User: The target is a PucR family transcriptional regulator from Pseudonocardiales.

Target sequence: MTIPDPANAPLLLTDADVLERVQQLVGPATVARQLWIMFVDGDGRQAPVILPISDVPLHPEARVVDNLAAVMAGMCEDLSTDVGSGSVVLALERIGRDAVLAGDRRWAAALREACDRAGAPLRGVYLSTSGGVHPIVSV

Starting nanobody sequence: EVQLVESGGGLVQPGRSLTLSCAASGSISDSDLMGWYRQAPGKQRELVAAILYTGTQYADSVKGRFTISRDNAKNSIYLQMNSLRPEDTALYYCARLRLRDLGADYWGQGTQVTVSS

Advisor: All structures and changes in binding described here are computed predictions, and none has been checked by experiment.

User: Numbering each chain sequentially, what does R100N in the binder's CDR3 do in the first round?

Advisor: It is predicted to destabilize the complex, so the starting design remains the parent. Binder Arg100 rests against target Leu79, while the asparagine variant cannot be placed reliably. Asparagine is shorter and uncharged, and either difference could matter.

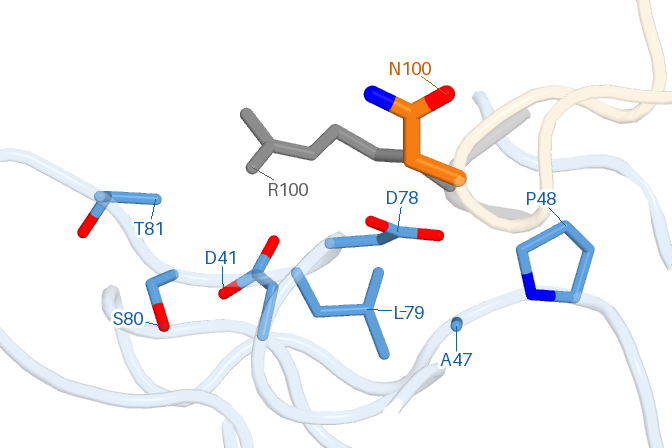
R100N near target Asp41, Asp78 and Leu79, with the old side chain gray, the new one orange and target residues blue. Throughout, dashed lines are the polar contacts of just the one model drawn; the text goes by what most predictions agree on, which may be fewer bonds.

User: What about L52S, in CDR2?

Advisor: That is a large predicted loss, and leucine stays. Binder Leu52 sits against a hydrophobic cluster of target Phe39, Leu51 and Met75. With serine, no dependable binding arrangement emerges. A small polar group probably cannot cover that greasy surface.

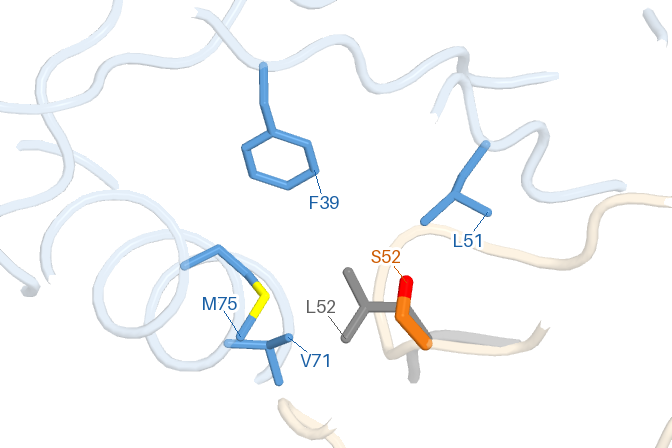
L52S overlaid on the parent's pose, with target Phe39, Leu51, Val71 and Met75.

User: How does R100I fare in CDR3?

Advisor: It is far inferior by the score and is dropped. Isoleucine might seem a natural partner for target Leu79, which the arginine touches, yet the binder's position becomes uncertain. Hydrophobicity alone apparently cannot replace what arginine offers.

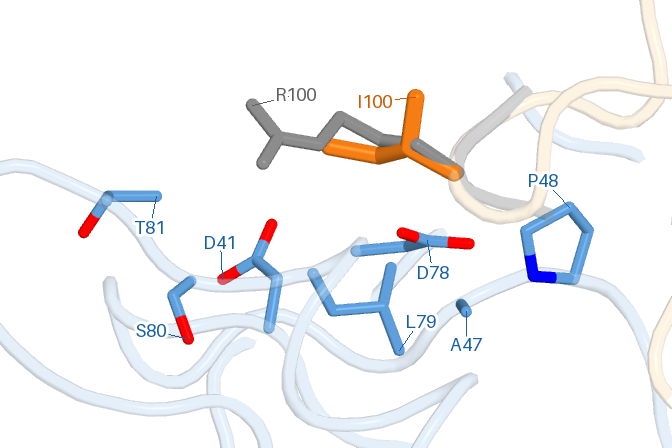
R100I superimposed on the parent's pose, near target Asp41, Asp78 and Leu79.

User: And A59L, in CDR2?

Advisor: The edit is predicted to be very harmful, so the parent is unchanged. Binder Ala59 only grazes target Ile3, and the leucine variant has no reliable placement. That faint contact explains little, though the larger side chain may crowd its neighbours.

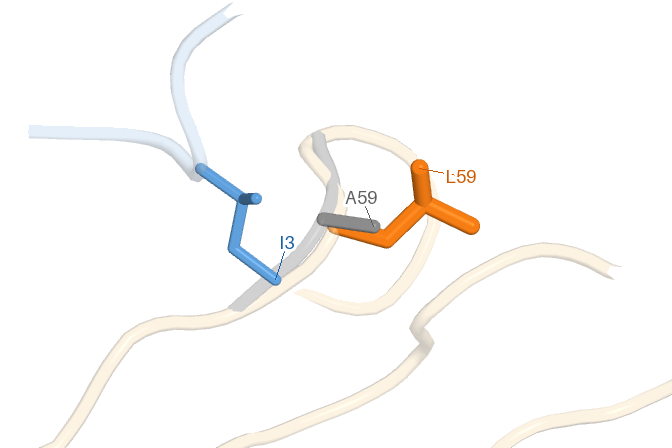
A59L laid onto the parent's pose, beside target Ile3.

User: What happens with G55S, also in CDR2?

Advisor: It is predicted to stabilize the complex, and this variant becomes the parent. Binder Gly55 only brushes target Leu51 and Pro52, whereas Ser55 lies against target Met1 and hydrogen bonds to its backbone.

In CDR1, binder Asp30 gains contact with target Val71, and binder Ser31 bonds to that valine's backbone and touches target Gly74. In exchange, binder Leu47 leaves target Ile3, binder Leu52 leaves target Phe39, and binder Gln57 loses its hydrogen bond to the backbone of target Ile50. The new hydroxyl may help hold the target's N-terminus, although the wider rearrangement could contribute too.

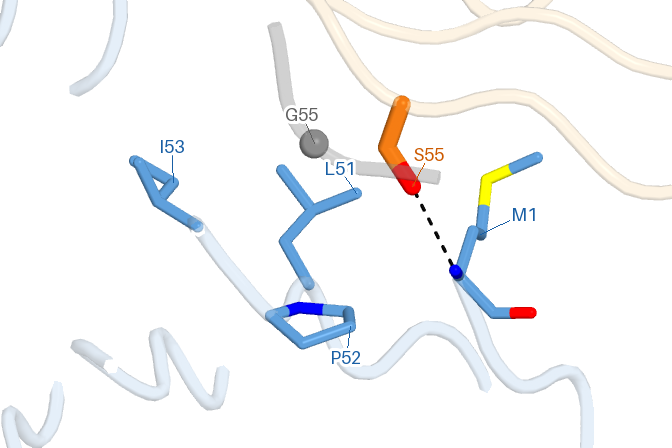
G55S with target Met1, Leu51, Pro52 and Ile53.

User: How does Q57M, in the same loop, compare with that parent?

Advisor: It is a predicted gain and is carried forward with G55S. Binder Gln57 skims target Met1, Thr2 and Ile3, while Met57 packs against these and target Val49. Binder Thr56 also gains a backbone hydrogen bond with target Met1, binder Leu47 regains target Ile3, and binder Leu52 reaches target Val49. A flexible, nonpolar side chain probably suits this largely hydrophobic patch better than an amide does.

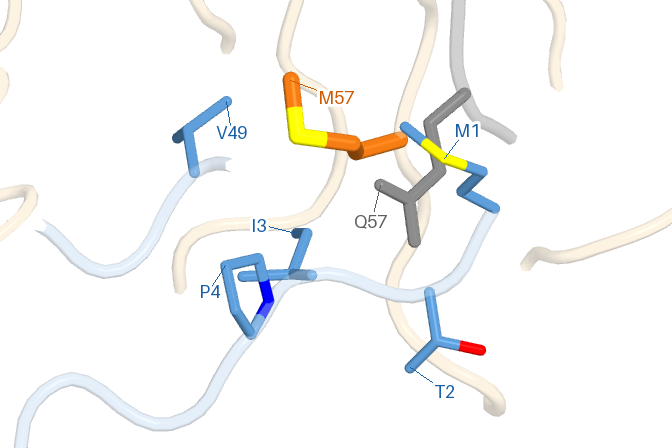
Q57M among target Met1, Thr2, Ile3 and Val49.

User: What does L102K do in CDR3?

Advisor: It is predicted to destabilize the complex greatly and is discarded. In the parent, binder Leu102 nestles against target Pro4, Pro6 and Pro48. With lysine, the docking is uncertain. Proline rings offer nonpolar surface and nothing to balance a charge, which may explain the preference.

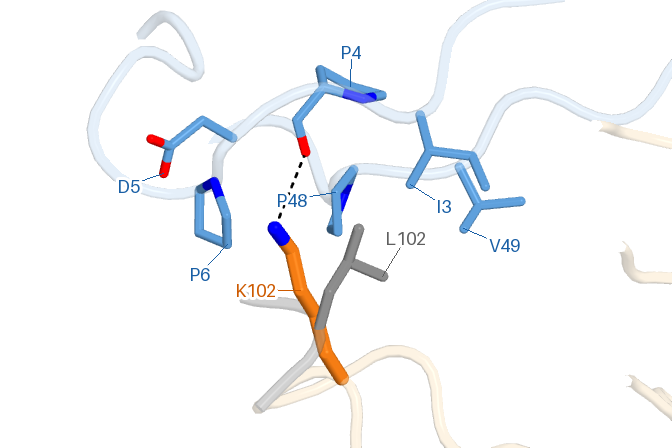
L102K beside target Pro4, Pro6, Pro48 and Val49.

User: And R96I, near the start of CDR3?

Advisor: This round gives a large predicted loss, so arginine is retained. Binder Arg96 forms a salt bridge with target Asp78. Isoleucine cannot make that pairing, and the variant finds no convincing pose, suggesting that the opposite charges help position the loop.

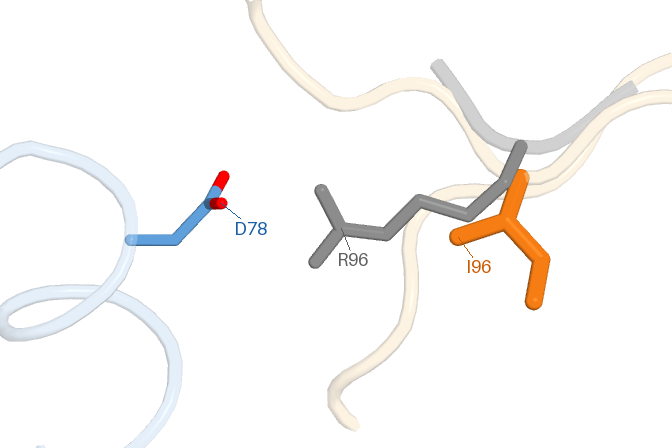
R96I overlaid on the parent's pose, next to target Asp78.

User: What comes of L99I, in the same loop?

Advisor: By the score it is far inferior, and the parent stands. Binder Leu99 contacts target Met75, Asp78 and Leu79. Ile99 keeps Met75 and Leu79 but trades Asp78 for target Val49.

Binder Ser31 now touches target Val71 without its hydrogen bond, binder Leu47 and Leu52 lose target Ile3 and Val49 respectively, and binder Leu102 picks up Ile3. Isoleucine branches closer to the backbone than leucine, so it may fit this helical surface differently and unsettle other contacts.

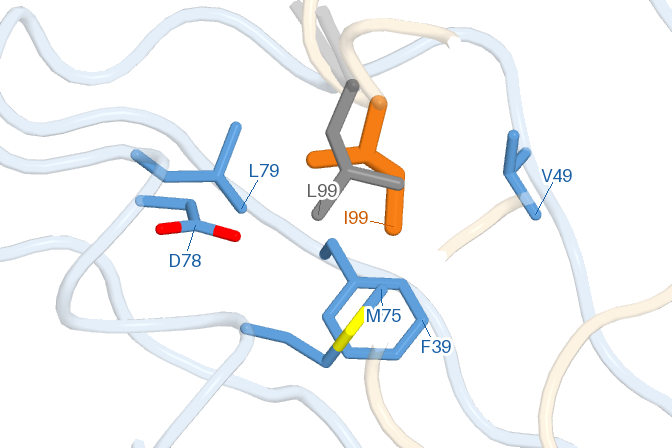
L99I with target Phe39, Val49, Met75, Asp78 and Leu79.

User: How about M57G, in CDR2?

Advisor: It is predicted to be very harmful, and methionine stays. Binder Met57 covers target Met1, Thr2, Ile3 and Val49, whereas glycine makes no consistent contact. The binder shifts, and its Asp30 and Ser31 lose their contacts at target Val71 and Gly74. The methionine therefore seems to help seat the whole nanobody.

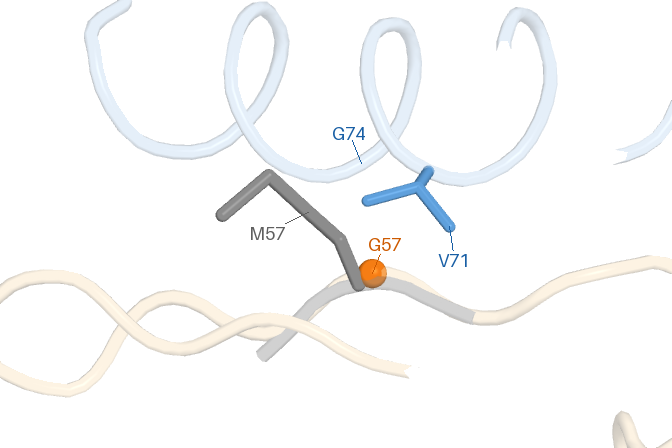
M57G with the parent laid onto the new pose, showing target Val71 and Gly74.

User: What is the result for L99G, in CDR3?

Advisor: A predicted loss, so it is not kept. Binder Leu99's packing against target Met75, Asp78 and Leu79 disappears, and the nanobody adopts a different pose in which the Gly99 backbone hydrogen bonds to target Asn67. Taken with L99I, this suggests that both the bulk and the shape of leucine matter.

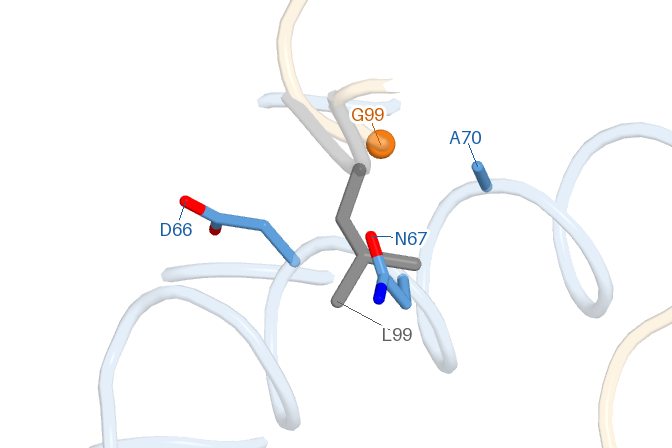
L99G with the parent superimposed on the new pose, showing target Asp66, Asn67 and Ala70.

User: What does D30Y do in CDR1?

Advisor: It is predicted to be harmless but brings no clear gain, so the parent keeps aspartate. Either side chain at binder position 30 touches target Val71, although with tyrosine binder Leu102 loses target Pro6. Such different residues faring alike suggests a tolerant position.

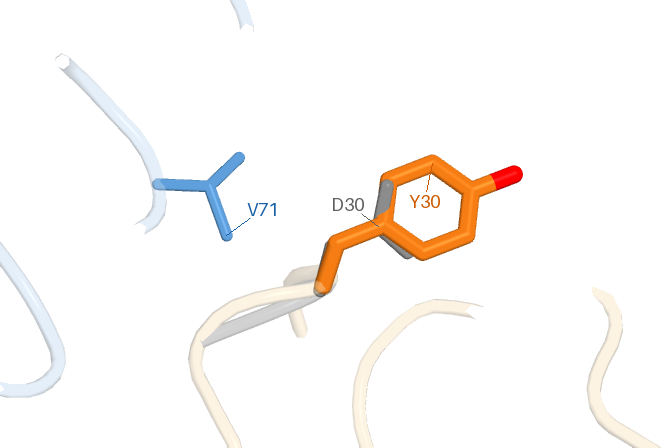
D30Y beside target Val71.

User: And Y53W, in CDR2?

Advisor: That variant is inferior by the score and is set aside. Binder Tyr53 and its tryptophan replacement both lie against target Ile53, Leu68 and Val71, so the contacts do not explain the difference. The larger ring may fit less comfortably.

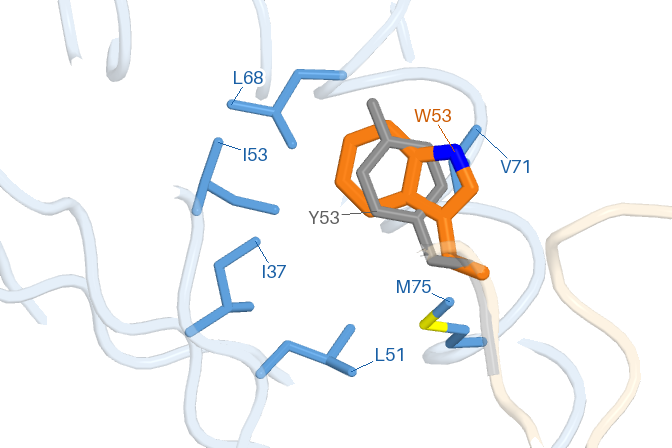
Y53W among target Leu51, Ile53, Leu68 and Val71.

User: How does R100L fare in CDR3?

Advisor: It is predicted to destabilize the complex severely, leaving the parent in place. Binder Arg100 still leans on target Leu79 in the parent, but the leucine variant cannot be positioned with confidence. As with isoleucine, a purely nonpolar side chain seems insufficient.

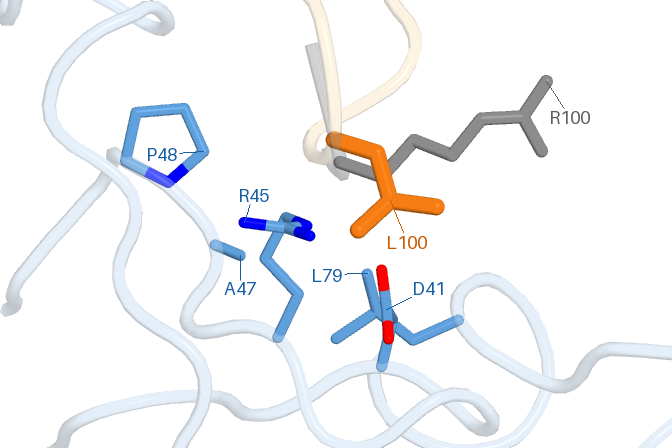
R100L laid onto the parent's pose, near target Asp41, Arg45, Pro48 and Leu79.

User: What about R100N, this time on the parent carrying G55S and Q57M?

Advisor: Here it is a large predicted loss and is again dropped. The parent's contact between binder Arg100 and target Leu79 gives way to an uncertain pose. Asparagine, isoleucine and leucine all lack arginine's reach and positive charge. Charge could matter near the target's acidic residues, but no salt bridge is predicted for Arg100, so that remains an inference.

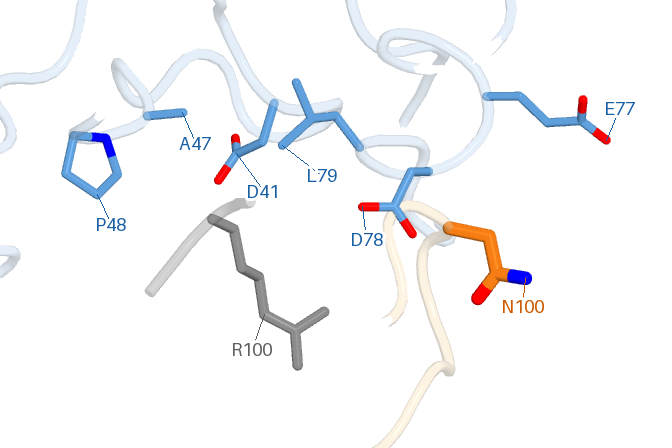
R100N overlaid on the parent's pose, with target Asp41, Glu77, Asp78 and Leu79.

User: What happens with S31Y, in CDR1?

Advisor: The edit is predicted to be harmful, so serine remains. Binder Ser31 hydrogen bonds to the backbone of target Val71 and sits against target Gly74. Tyr31 instead packs against target Val71 and Met75.

Binder Leu33 gains target Val49, and binder Asp60 bonds to target Thr2. However, binder Asp30 loses target Val71, and binder Tyr53 loses target Leu68 and Val71. The bulky ring probably keeps its neighbours from approaching the helix closely.

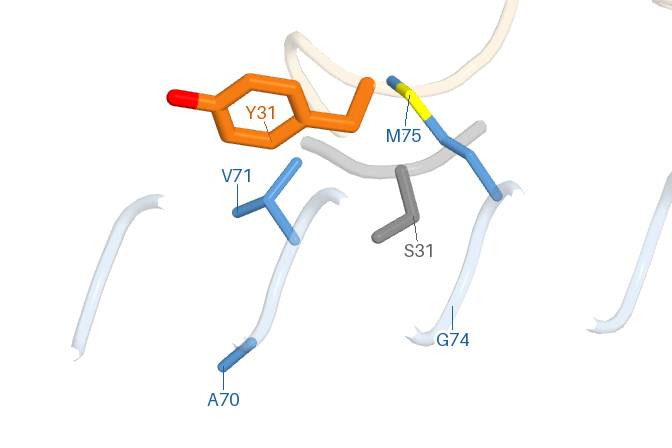
S31Y with target Ala70, Val71, Gly74 and Met75.

User: And R98Y, in CDR3?

Advisor: It is far inferior by the score and is not adopted. Binder Arg98 has only a glancing contact with target Asp78, yet the tyrosine variant lacks a trustworthy pose. So slight a contact does not account for this, though longer-range charge attraction or loop shape might.

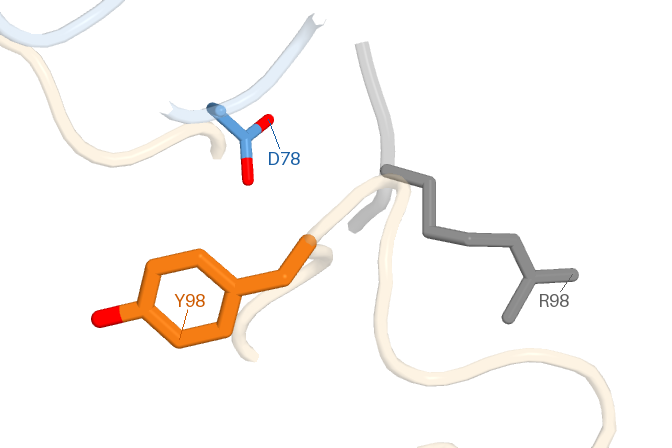
R98Y superimposed on the parent's pose, beside target Asp78.

User: Which design is best overall?

Advisor: The nanobody carrying G55S and Q57M is far superior to the start by the score, and its interface is predicted with confidence.

Its sequence is: EVQLVESGGGLVQPGRSLTLSCAASGSISDSDLMGWYRQAPGKQRELVAAILYTSTMYADSVKGRFTISRDNAKNSIYLQMNSLRPEDTALYYCARLRLRDLGADYWGQGTQVTVSS

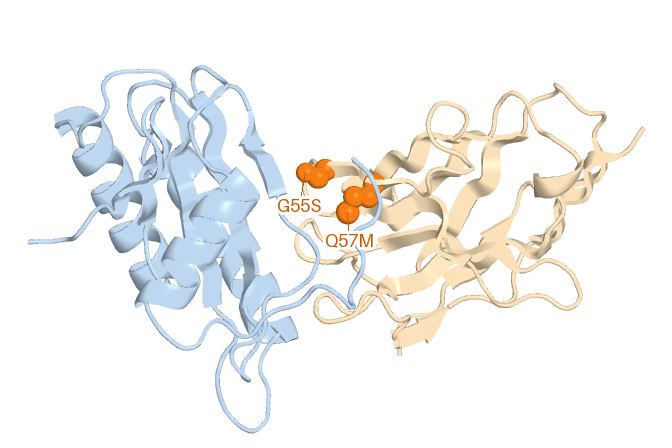
The whole final complex, with the target pale blue, the binder pale orange and the G55S and Q57M side chains as orange spheres.

User: What does this target want from a binder?

Advisor: The predictions favor a CDR2 that holds the target's N-terminal residues, Met1 to Ile3. Binder Met57 supplies flexible hydrophobic packing there, while binder Thr56 and Tyr58 make backbone hydrogen bonds. Serine is preferred to glycine at binder position 55, although its own contact with target Met1 does not persist in the final model.

Against the target's hydrophobic strand and helix surfaces, they favor leucine at binder positions 52 and 99, tyrosine at 53, and a small hydrogen-bonding serine at 31. Binder Leu102 suits the target's prolines. Arginine is favored at binder position 96, for its salt bridge with target Asp78, and at 98 and 100 for less certain reasons. Binder position 30 accepts either aspartate or tyrosine.

The predictions argue against shrinking the hydrophobic anchors or making them polar, replacing the CDR3 arginines with neutral residues, and adding bulk at binder positions 31 or 59. Even conservative swaps, such as isoleucine at 99 or tryptophan at 53, are predicted to weaken the complex.